# An antibody Fv against a bacterial DUF2442 domain-containing protein

A phenylalanine on a short helix marks this site on the target, a bacterial DUF2442 domain-containing protein. With the histidine and proline just before it, it forms a row of rings that the binder, an antibody Fv, approaches with its heavy and light chains.

Target sequence: MAKATYLNDFKVHIFFNDGVEKTVDLKNYIKSKKHPFFQSLKNIDEFKKFKIHKTLIWQTGADIAPEFLHDDL

Starting Fv sequence: VH: EVQLVESGGGLVQPGGSLRLSCAASGFTFSPYAMNWVRQAPGKGLEWVGQILSKSQNYTTHYAESVKGRFTISRDDSKNSLYLQMNSLKTEDTAVYYCARFAPFRRYLEDYWGQGTTVTVSS VL: DIVMTQTPLSLSVTPGQPASISCKSSQSLVEIDGSSYLNWVLQKPGQSPQRLIYEASKRDSGVPDRFSGSGSGTDFTLKISRVEAEDVGVYYCMQTYWPYTFGQGTKLEIK

In silico complex, binder last:
Amino acid sequence: MAKATYLNDFKVHIFFNDGVEKTVDLKNYIKSKKHPFFQSLKNIDEFKKFKIHKTLIWQTGADIAPEFLHDDL
Amino acid sequence: EVQLVESGGGLVQPGGSLRLSCAASGFTFSPYAMNWVRQAPGKGLEWVGQILSKSQNYTTHYAESVKGRFTISRDDSKNSLYLQMNSLKTEDTAVYYCARFAPFRRYLEDYWGQGTTVTVSS
Amino acid sequence: DIVMTQTPLSLSVTPGQPASISCKSSQSLVEIDGSSYLNWVLQKPGQSPQRLIYEASKRDSGVPDRFSGSGSGTDFTLKISRVEAEDVGVYYCMQTYWPYTFGQGTKLEIK
């Protein structure tokens, strides 16, 4: 994953290293998570604080499977 | 080298209290959620509770079996995790481990301490 | 809480033979992303627990390839293709969905 940009309403535009470029909607994914690492991310202001380390990561300890972002959304 | 070292175990009577400590070294402690897990003699592993990092306001979660009796706290300036156990029961007799779990950070390892023994007996 | 049920609870294996351990969860551990939140943990005699497998099938660093995990949903399996003396201990499945729970453990012995 080379670059990721928050758009709005849990939508993120992603540039993958293989040249794939897409917008993913993470609203349902984030809202479905019961684990405490994801609870603050239901707030948009905290969701936007993602960083890139091979995939989307958050300081809370949450991440998202890179193959899910690339292949399934 | 990552190390988690528990201390403060001992013998205590039912209804008593005990405070366990866990000293962390070899990693940056403050951003990680920390857990307590226990193992009763001859029994399996039981998760006791979790404390989140400062970024999540040090929020705590507990297994139902210990809610209201046990309190998890941490001191990031001392790289230390604590378990305050009150109103102890004989069922709380166990080896207590501190642990760092990384269920969603796919490139991070789980770490477990060596354990400290708590015996609750008359 | 999610109940994890392991079978068998005890297993005695001749060195070089395979071993298989089953773990069943009381509800699905599969997330919307297809990930299974199940780990396998080994506690060797006199030692602290250590993780072997995460996400049902992924080996931790330094874990021999004779260990393999499989399954999804509610049914999971840990297989050891050829048991060695160093493999003795108690194997636990652990779900990391929330809140964390463990199976009862399976004691592996060499006969």

Numbering runs sequentially along each chain and follows no antibody convention. All structures here, and all verdicts on whether binding rises, falls or holds, come from computation and not from measurement.

In the starting model, heavy CDR-H1, H2 and H3 surround that phenylalanine, target Phe37. Light CDR-L3 meets target His35 and Pro36, while CDR-L1 reaches target Tyr29, Lys33 and Phe68. Each step is compared with the reference, the best design up to that point.

## 1. Heavy P103G and R105K, light Y37F

Heavy P103G and R105K with light Y37F are predicted to destabilize the complex greatly. In the reference, CDR-H3 sets heavy Pro103 against target Phe37 and heavy Arg105 against target Gly61, and light Tyr37 hydrogen-bonds to target Lys33. Glycine loosens a loop, lysine lacks the flat guanidinium group, and phenylalanine has no hydroxyl. Any of these could matter, but the variant cannot be placed reliably on the target.

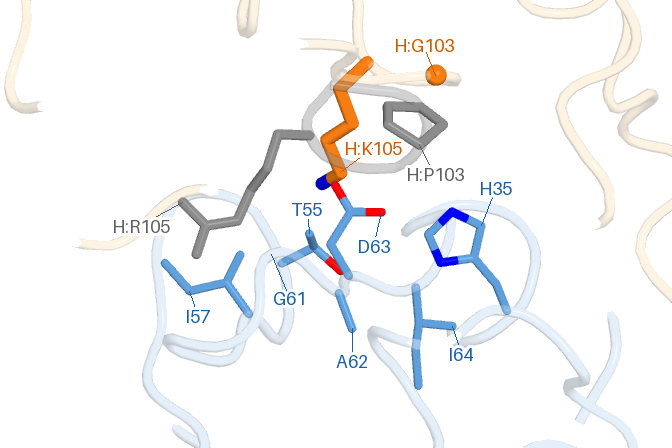
Heavy R105K and P103G are laid onto the reference pose near target His35, Gly61 and Asp63, with old side chains gray, new ones orange and target residues blue. Each close-up shows one of several predicted models, with close polar atoms joined by dashes; only those that persist from model to model count as bonds in the text.

## 2. Heavy F104N, light Y97R and Y100F

The calculation disfavors heavy F104N combined with light Y97R and Y100F. Heavy Phe104 nestles among target His35, Phe37 and Phe38, an aromatic cluster that a small amide would probably fill poorly. In CDR-L3, light Tyr100 loses the hydroxyl that bonds to target His35, and light position 97 acquires a positive charge near target Lys34. The new pose is uncertain, and the effects cannot be separated.

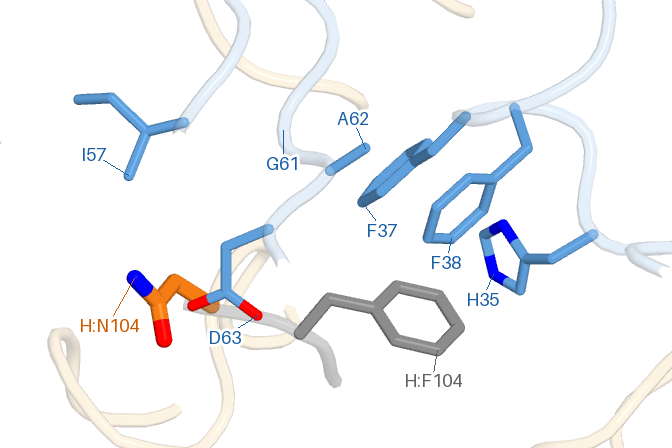
Heavy F104N is superimposed on the reference pose beside target His35, Phe37 and Phe38.

## 3. Light D33W and Y100L

With light D33W and Y100L, the Fv is predicted to bind far worse. Light Asp33 hydrogen-bonds to target Tyr29 and lies against both that ring and target Phe68. Tryptophan replaces its compact carboxylate with a bulky indole, while leucine at light position 100 cannot hydrogen-bond to target His35. Lost polar pairing is a plausible cause, though no dependable pose confirms it.

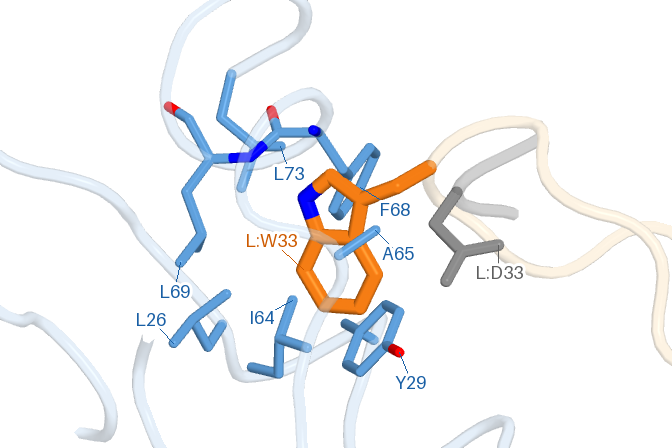
Light D33W is overlaid on the reference pose near target Tyr29, Ala65 and Phe68.

## 4. Heavy R105T, light K58E

Heavy R105T and light K58E underperform badly in silico. Threonine is much shorter than the heavy arginine that touches target Gly61, whereas light Lys58 in CDR-L2 has no persistent partner. Both substitutions make the Fv more negative, which may suit it poorly to a surface bearing target Asp63 and Glu67. Without a trustworthy pose, this remains conjecture.

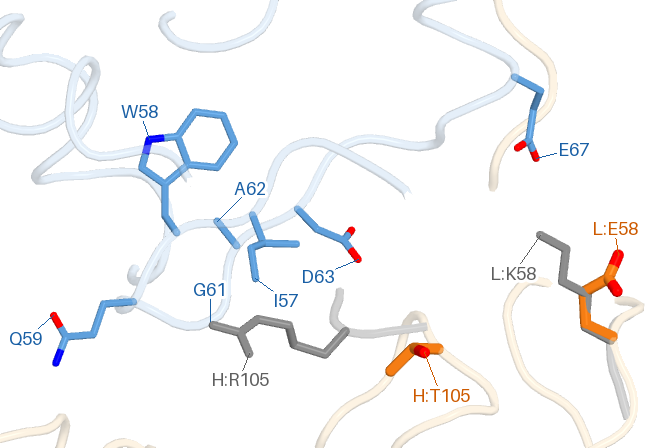
Heavy R105T and light K58E are placed on the reference pose with target Gly61, Asp63 and Glu67.

## 5. Heavy P31E, light W98D

Pairing heavy P31E with light W98D is predicted to weaken binding. Heavy Pro31 in CDR-H1 only grazes target Gln59, but light Trp98 in CDR-L3 covers target His35 and Pro36. Exchanging that broad ring for a small charged group looks the likelier cost, although neither substitution is tested alone and the variant's position is unresolved.

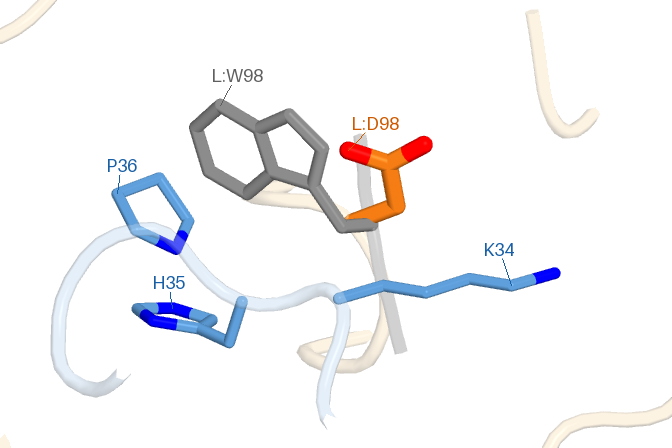
Light W98D is shown with target Lys34, His35 and Pro36.

## 6. Light Y100W

Light Y100W alone is predicted to bind worse. The tyrosine both leans on target His35 and hydrogen-bonds to it. Tryptophan is still aromatic, but it is larger and holds its polar group elsewhere. The model gives no secure pose, yet the outcome suggests that an aromatic ring is not enough here, and that shape or hydroxyl placement counts.

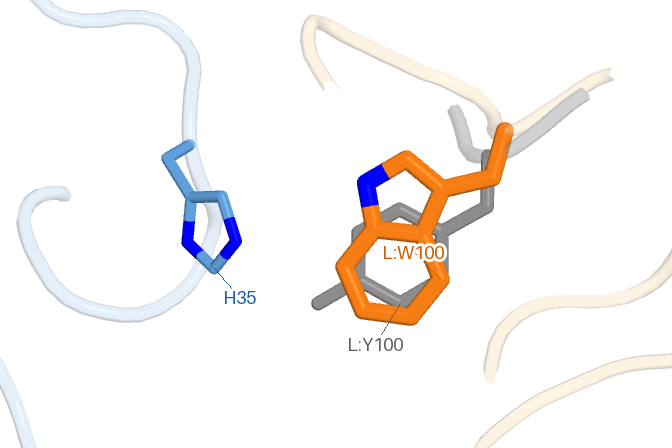
Light Y100W appears beside target His35.

## 7. Light I32M and Y97V

Light I32M and Y97V are predicted to stabilize the complex greatly, and this variant becomes the reference. In CDR-L1, light Ile32 rests on target Tyr29, and the longer, unbranched methionine reaches target Asn28 as well. Light Tyr97 skims target Lys34 and His35, whereas valine skims only the histidine.

The gain comes even though target Lys33 loses its packing with light Glu31 and its hydrogen bond with light Tyr37. A flexible methionine may follow the target helix more closely, but removing a bulky, little-used ring could also contribute.

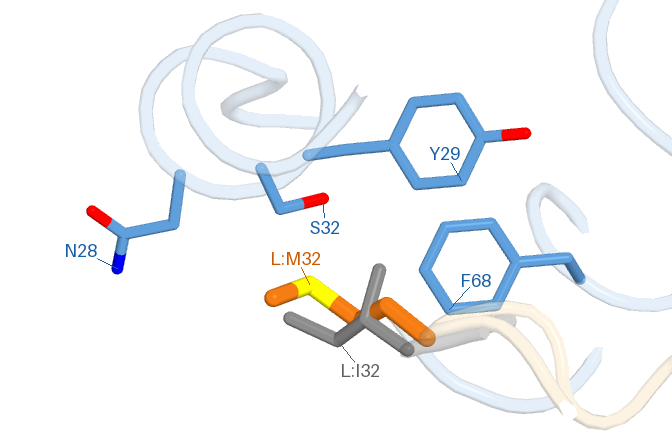
Light I32M is drawn with target Asn28, Tyr29, Ser32 and Phe68.

## 8. Heavy P31E, light S36T and A56L

The calculation strongly favors heavy P31E with light S36T and A56L, and all three enter the reference. Heavy Glu31 remains at the fringe of target Gln59, like the proline before it. Light positions 36 in CDR-L1 and 56 in CDR-L2 make no lasting target contact before or after, so the contacts do not explain the gain. Larger side chains might brace the loops from within. Since heavy P31E is tolerated here, suspicion in step 5 falls more heavily on light W98D.

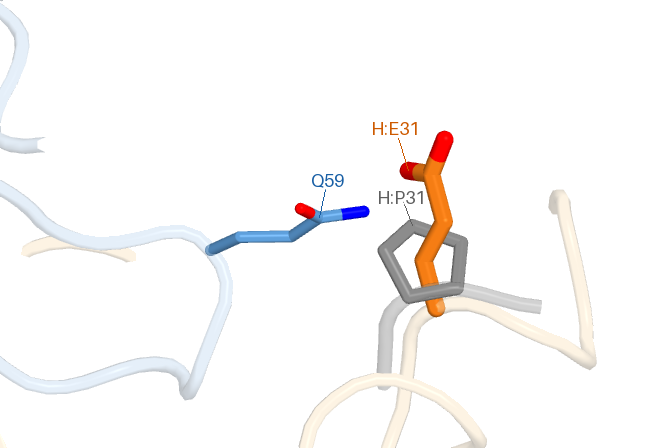
Heavy P31E is shown next to target Gln59.

## 9. Heavy L52F and Q56S

Heavy L52F and Q56S, both in CDR-H2, are predicted to weaken binding sharply. Phenylalanine keeps the leucine's contacts with target Pro36 and Phe37. Serine, however, loses the glutamine's hydrogen bond to the target Pro36 backbone and scarcely reaches target Thr60.

CDR-H3 gains contacts, including a bond from heavy Arg105 to the target Trp58 backbone, but heavy Pro103 leaves target His35 and light Trp98 leaves target Lys34. Added bulk, the missing bond or both may shift how the Fv sits.

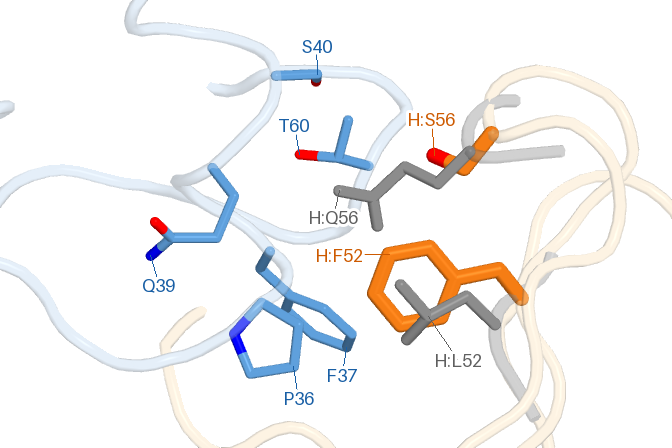
Heavy L52F and Q56S are seen with target Pro36, Phe37 and Thr60.

## 10. Light D33F

Light D33F is strongly disfavored by the calculation. Phenylalanine still touches target Phe68 but gives up both the hydrogen bond and the packing with target Tyr29. Its neighbor, light Met32, comes away from target Asn28 and Tyr29, and a new salt bridge from light Lys58 to target Glu67 does not compensate. Consistent with step 3, the small polar aspartate appears to anchor CDR-L1 as a large ring cannot, despite its aromatic surroundings.

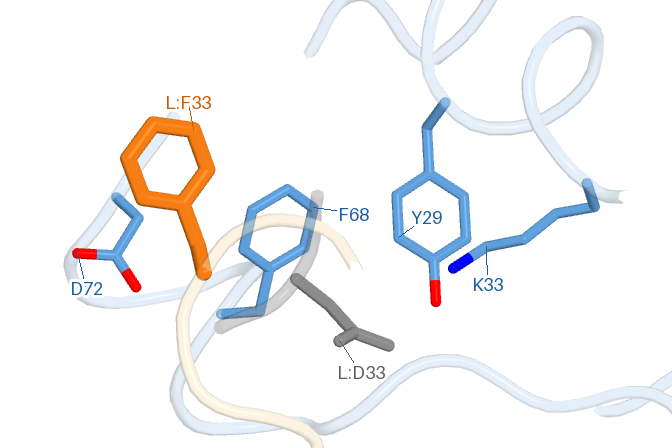
Light D33F is shown among target Tyr29, Lys33, Phe68 and Asp72.

## 11. Heavy A33L and S55H, light M32D

A large destabilization is predicted for heavy A33L and S55H with light M32D. Heavy Ala33 in CDR-H1 abuts target Phe37, and heavy Ser55 in CDR-H2 abuts target Gln59, so bigger side chains may crowd both places. Aspartate puts a short, charged group where light Met32 lies along target Asn28 and Tyr29. No reliable pose emerges to tell these possibilities apart.

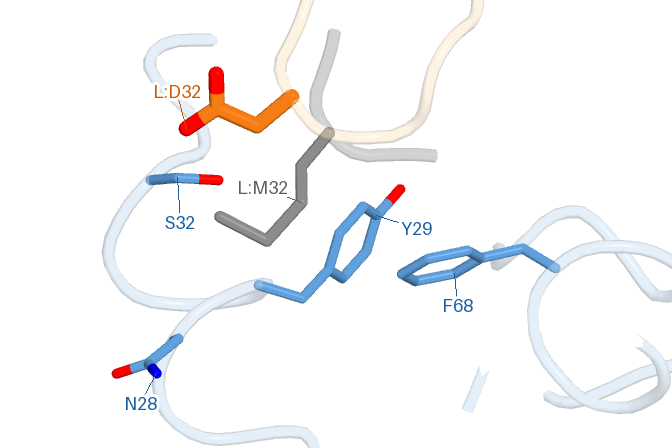
Light M32D is mapped onto the reference pose near target Asn28 and Tyr29.

## 12. Heavy E31T and F104P

The variant carrying heavy E31T and F104P underperforms in silico. Heavy position 31 stays marginal to target Gln59. At heavy position 104, proline retains target His35 and Phe37 but loses target Lys33 and Phe38, which the reference phenylalanine reaches. Nearby, heavy Pro103 parts from target His35 and the heavy Arg105 backbone loses its bond to target Asp63, although light Tyr37 regains its bond to target Lys33. Proline probably both underfills the site and reshapes CDR-H3.

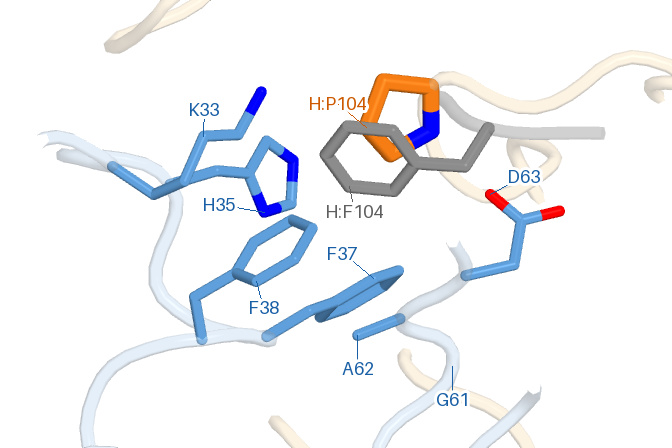
Heavy F104P appears with target Lys33, His35, Phe37, Phe38 and Asp63.

## 13. Light S35I

Light S35I is predicted to strengthen binding and is carried into the reference. Like the serine, this CDR-L1 isoleucine only brushes target Ala65. The differences lie on either side of it, where light Asp33 gains a salt bridge and light Tyr37 a hydrogen bond, both with target Lys33. A β-branched side chain may steady the loop in a shape that presents these groups to the lysine.

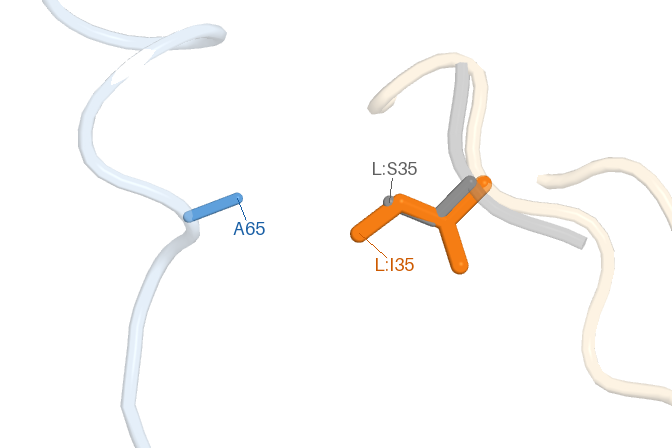
Light S35I is drawn beside target Ala65.

## 14. Heavy L52Y, light M32L

Heavy L52Y with light M32L is predicted to bind worse. Tyrosine preserves contact with target Pro36 and Phe37 and adds a hydrogen bond to the target Thr60 backbone, but heavy Gln56 loses its bond to the target Pro36 backbone. Light Leu32 keeps target Tyr29 while exchanging target Asn28 for Ser32. Either trade could be responsible, and the new hydrogen bond is not enough to offset the cost.

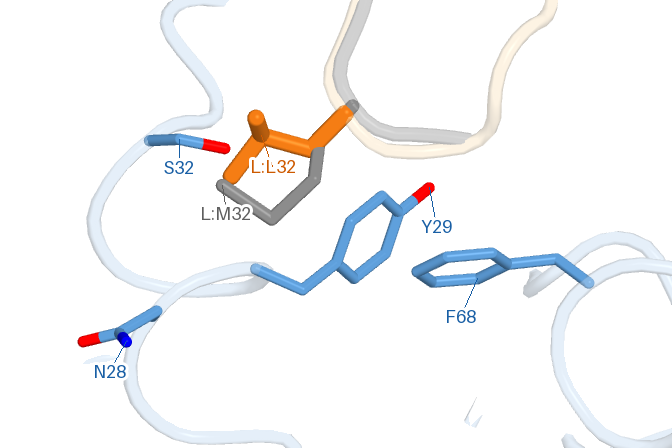
Light M32L is shown against target Asn28, Tyr29 and Ser32.

## 15. Heavy S53G and Q56N, light M32I

Together, heavy S53G and Q56N and light M32I are predicted to destabilize the complex. Glycine drops the faint contact of heavy Ser53 with target Gln59. Heavy Asn56, one methylene shorter than glutamine, bonds to the backbone of target Thr60 in place of Pro36. Restoring isoleucine at light position 32 forfeits target Asn28. Reach may matter in both chains, though the step isolates neither.

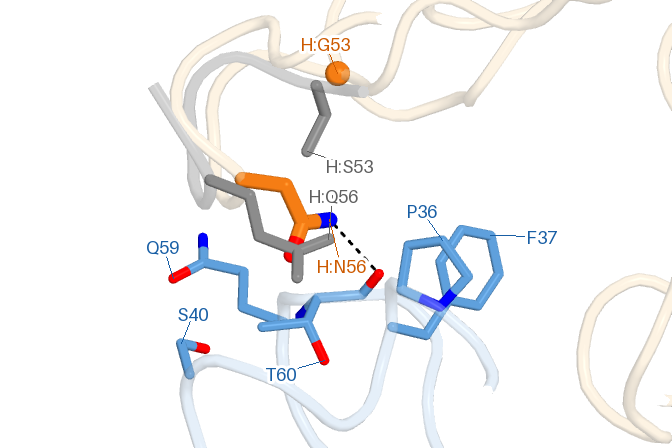
Heavy Q56N and S53G are pictured with target Pro36, Gln59 and Thr60.

## 16. Heavy Q56Y and R106M, light V97N

Heavy Q56Y and R106M with light V97N are disfavored by the calculation. Heavy Tyr56 touches target Ser40 and Thr60 and, like asparagine, moves its hydrogen bond from the backbone of target Pro36 to that of Thr60. In CDR-H3, heavy Met106 keeps the arginine's contacts with target Ile57, Gly61 and Asp63, but its side chain cannot donate a bond to the target Trp58 backbone. Light Asn97 stays peripheral to target His35, and light Tyr37 releases target Lys33. The lost hydrogen bonds offer a reasonable joint explanation.

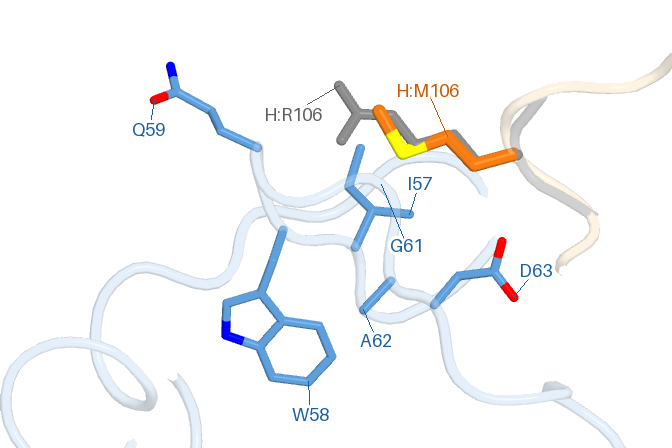
Heavy R106M is shown with target Ile57, Trp58, Gly61 and Asp63.

## 17. Heavy F104L

On its own, heavy F104L is predicted to weaken binding. Leucine holds target Phe38 and picks up target Asp63, but loses target Lys33, His35 and Phe37. Heavy Arg106 also loses its bond to the target Trp58 backbone. In line with the asparagine and proline variants, this suggests that the site prefers a broad, flat ring, and that hydrophobicity alone falls short.

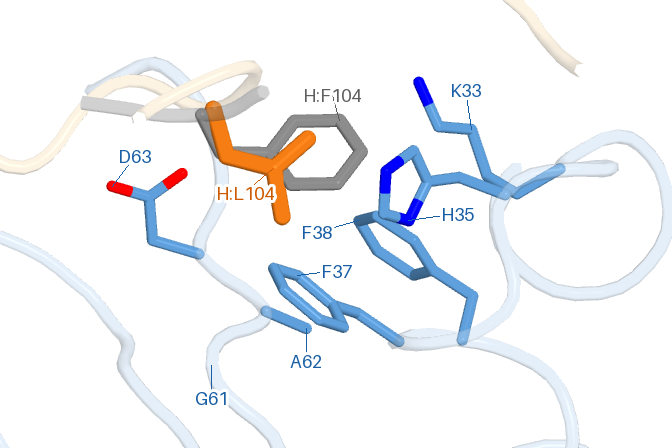
Heavy F104L is seen among target His35, Phe37, Phe38 and Asp63.

## 18. Heavy S55T

Heavy S55T is predicted to leave binding essentially unchanged, so the reference keeps serine. That CDR-H2 serine touches target Gln59 and hydrogen-bonds to its backbone. Threonine lacks the bond in the model but contacts both target Gln59 and Thr60, so its extra packing may roughly repay the loss.

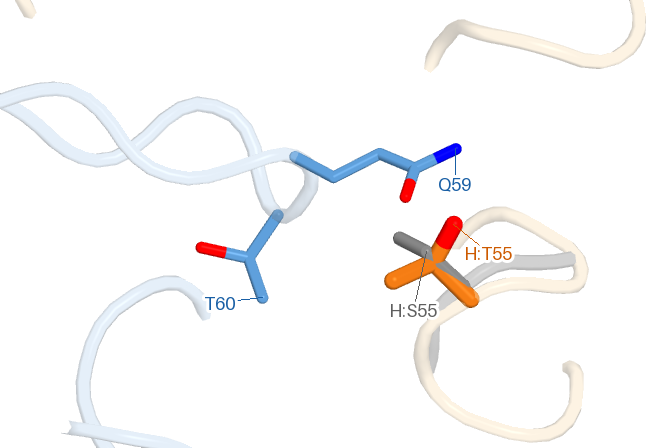
Heavy S55T appears beside target Gln59 and Thr60.

## The resulting design

The best design overall is that of step 13. It carries heavy P31E and light I32M, S35I, S36T, A56L and Y97V. Its interface is modelled with confidence, and it is predicted to bind far better than the starting Fv.

Final Fv sequence: VH: EVQLVESGGGLVQPGGSLRLSCAASGFTFSEYAMNWVRQAPGKGLEWVGQILSKSQNYTTHYAESVKGRFTISRDDSKNSLYLQMNSLKTEDTAVYYCARFAPFRRYLEDYWGQGTTVTVSS VL: DIVMTQTPLSLSVTPGQPASISCKSSQSLVEMDGITYLNWVLQKPGQSPQRLIYELSKRDSGVPDRFSGSGSGTDFTLKISRVEAEDVGVYYCMQTVWPYTFGQGTKLEIK

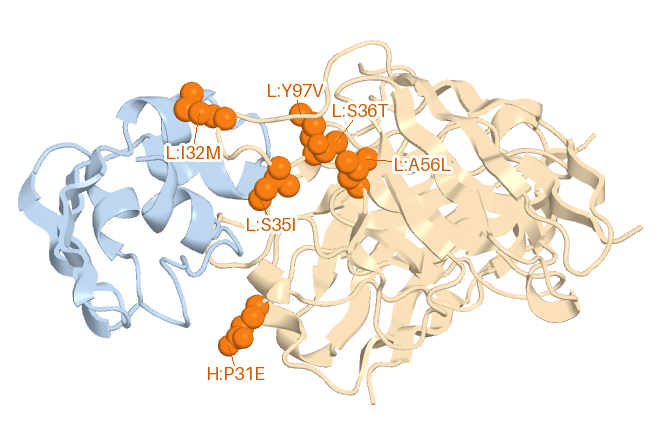
The whole final complex is shown with the target pale blue, the binder pale orange and the side chains that differ from the start as orange spheres.

## What this target wants from a binder

The predictions favor rings around target His35, Pro36, Phe37 and Phe38. Single substitutions support phenylalanine at heavy 104 and a hydrogen-bonding tyrosine at light 100. Combined substitutions point less firmly to light Trp98, and to modest nonpolar side chains around target Phe37: heavy Ala33, Leu52 and Pro103.

On one flank, the calculation favors a small carboxylate, light Asp33, paired with target Tyr29 and Lys33, and a long, flexible light Met32 beside it. Isoleucine is preferred to serine at light 35, apparently through its neighbors. Light Thr36, Leu56 and Val97 and heavy Glu31 also belong to favored combinations, despite little or no direct contact.

On the other flank, the favored models use long polar side chains. Heavy Gln56 and Arg106 reach the backbone of target Pro36 and Trp58 respectively, and heavy Arg105 pairs with target Glu67, although none of them is tested alone. Heavy 55 accepts serine or threonine.

The predictions argue against a large aromatic at light 33, tryptophan at light 100 and a nonaromatic residue at heavy 104. More tentatively, they discourage added bulk at heavy 33 or 52, an acid at light 32, 58 or 98, and any replacement that breaks the bond between heavy Gln56 and target Pro36.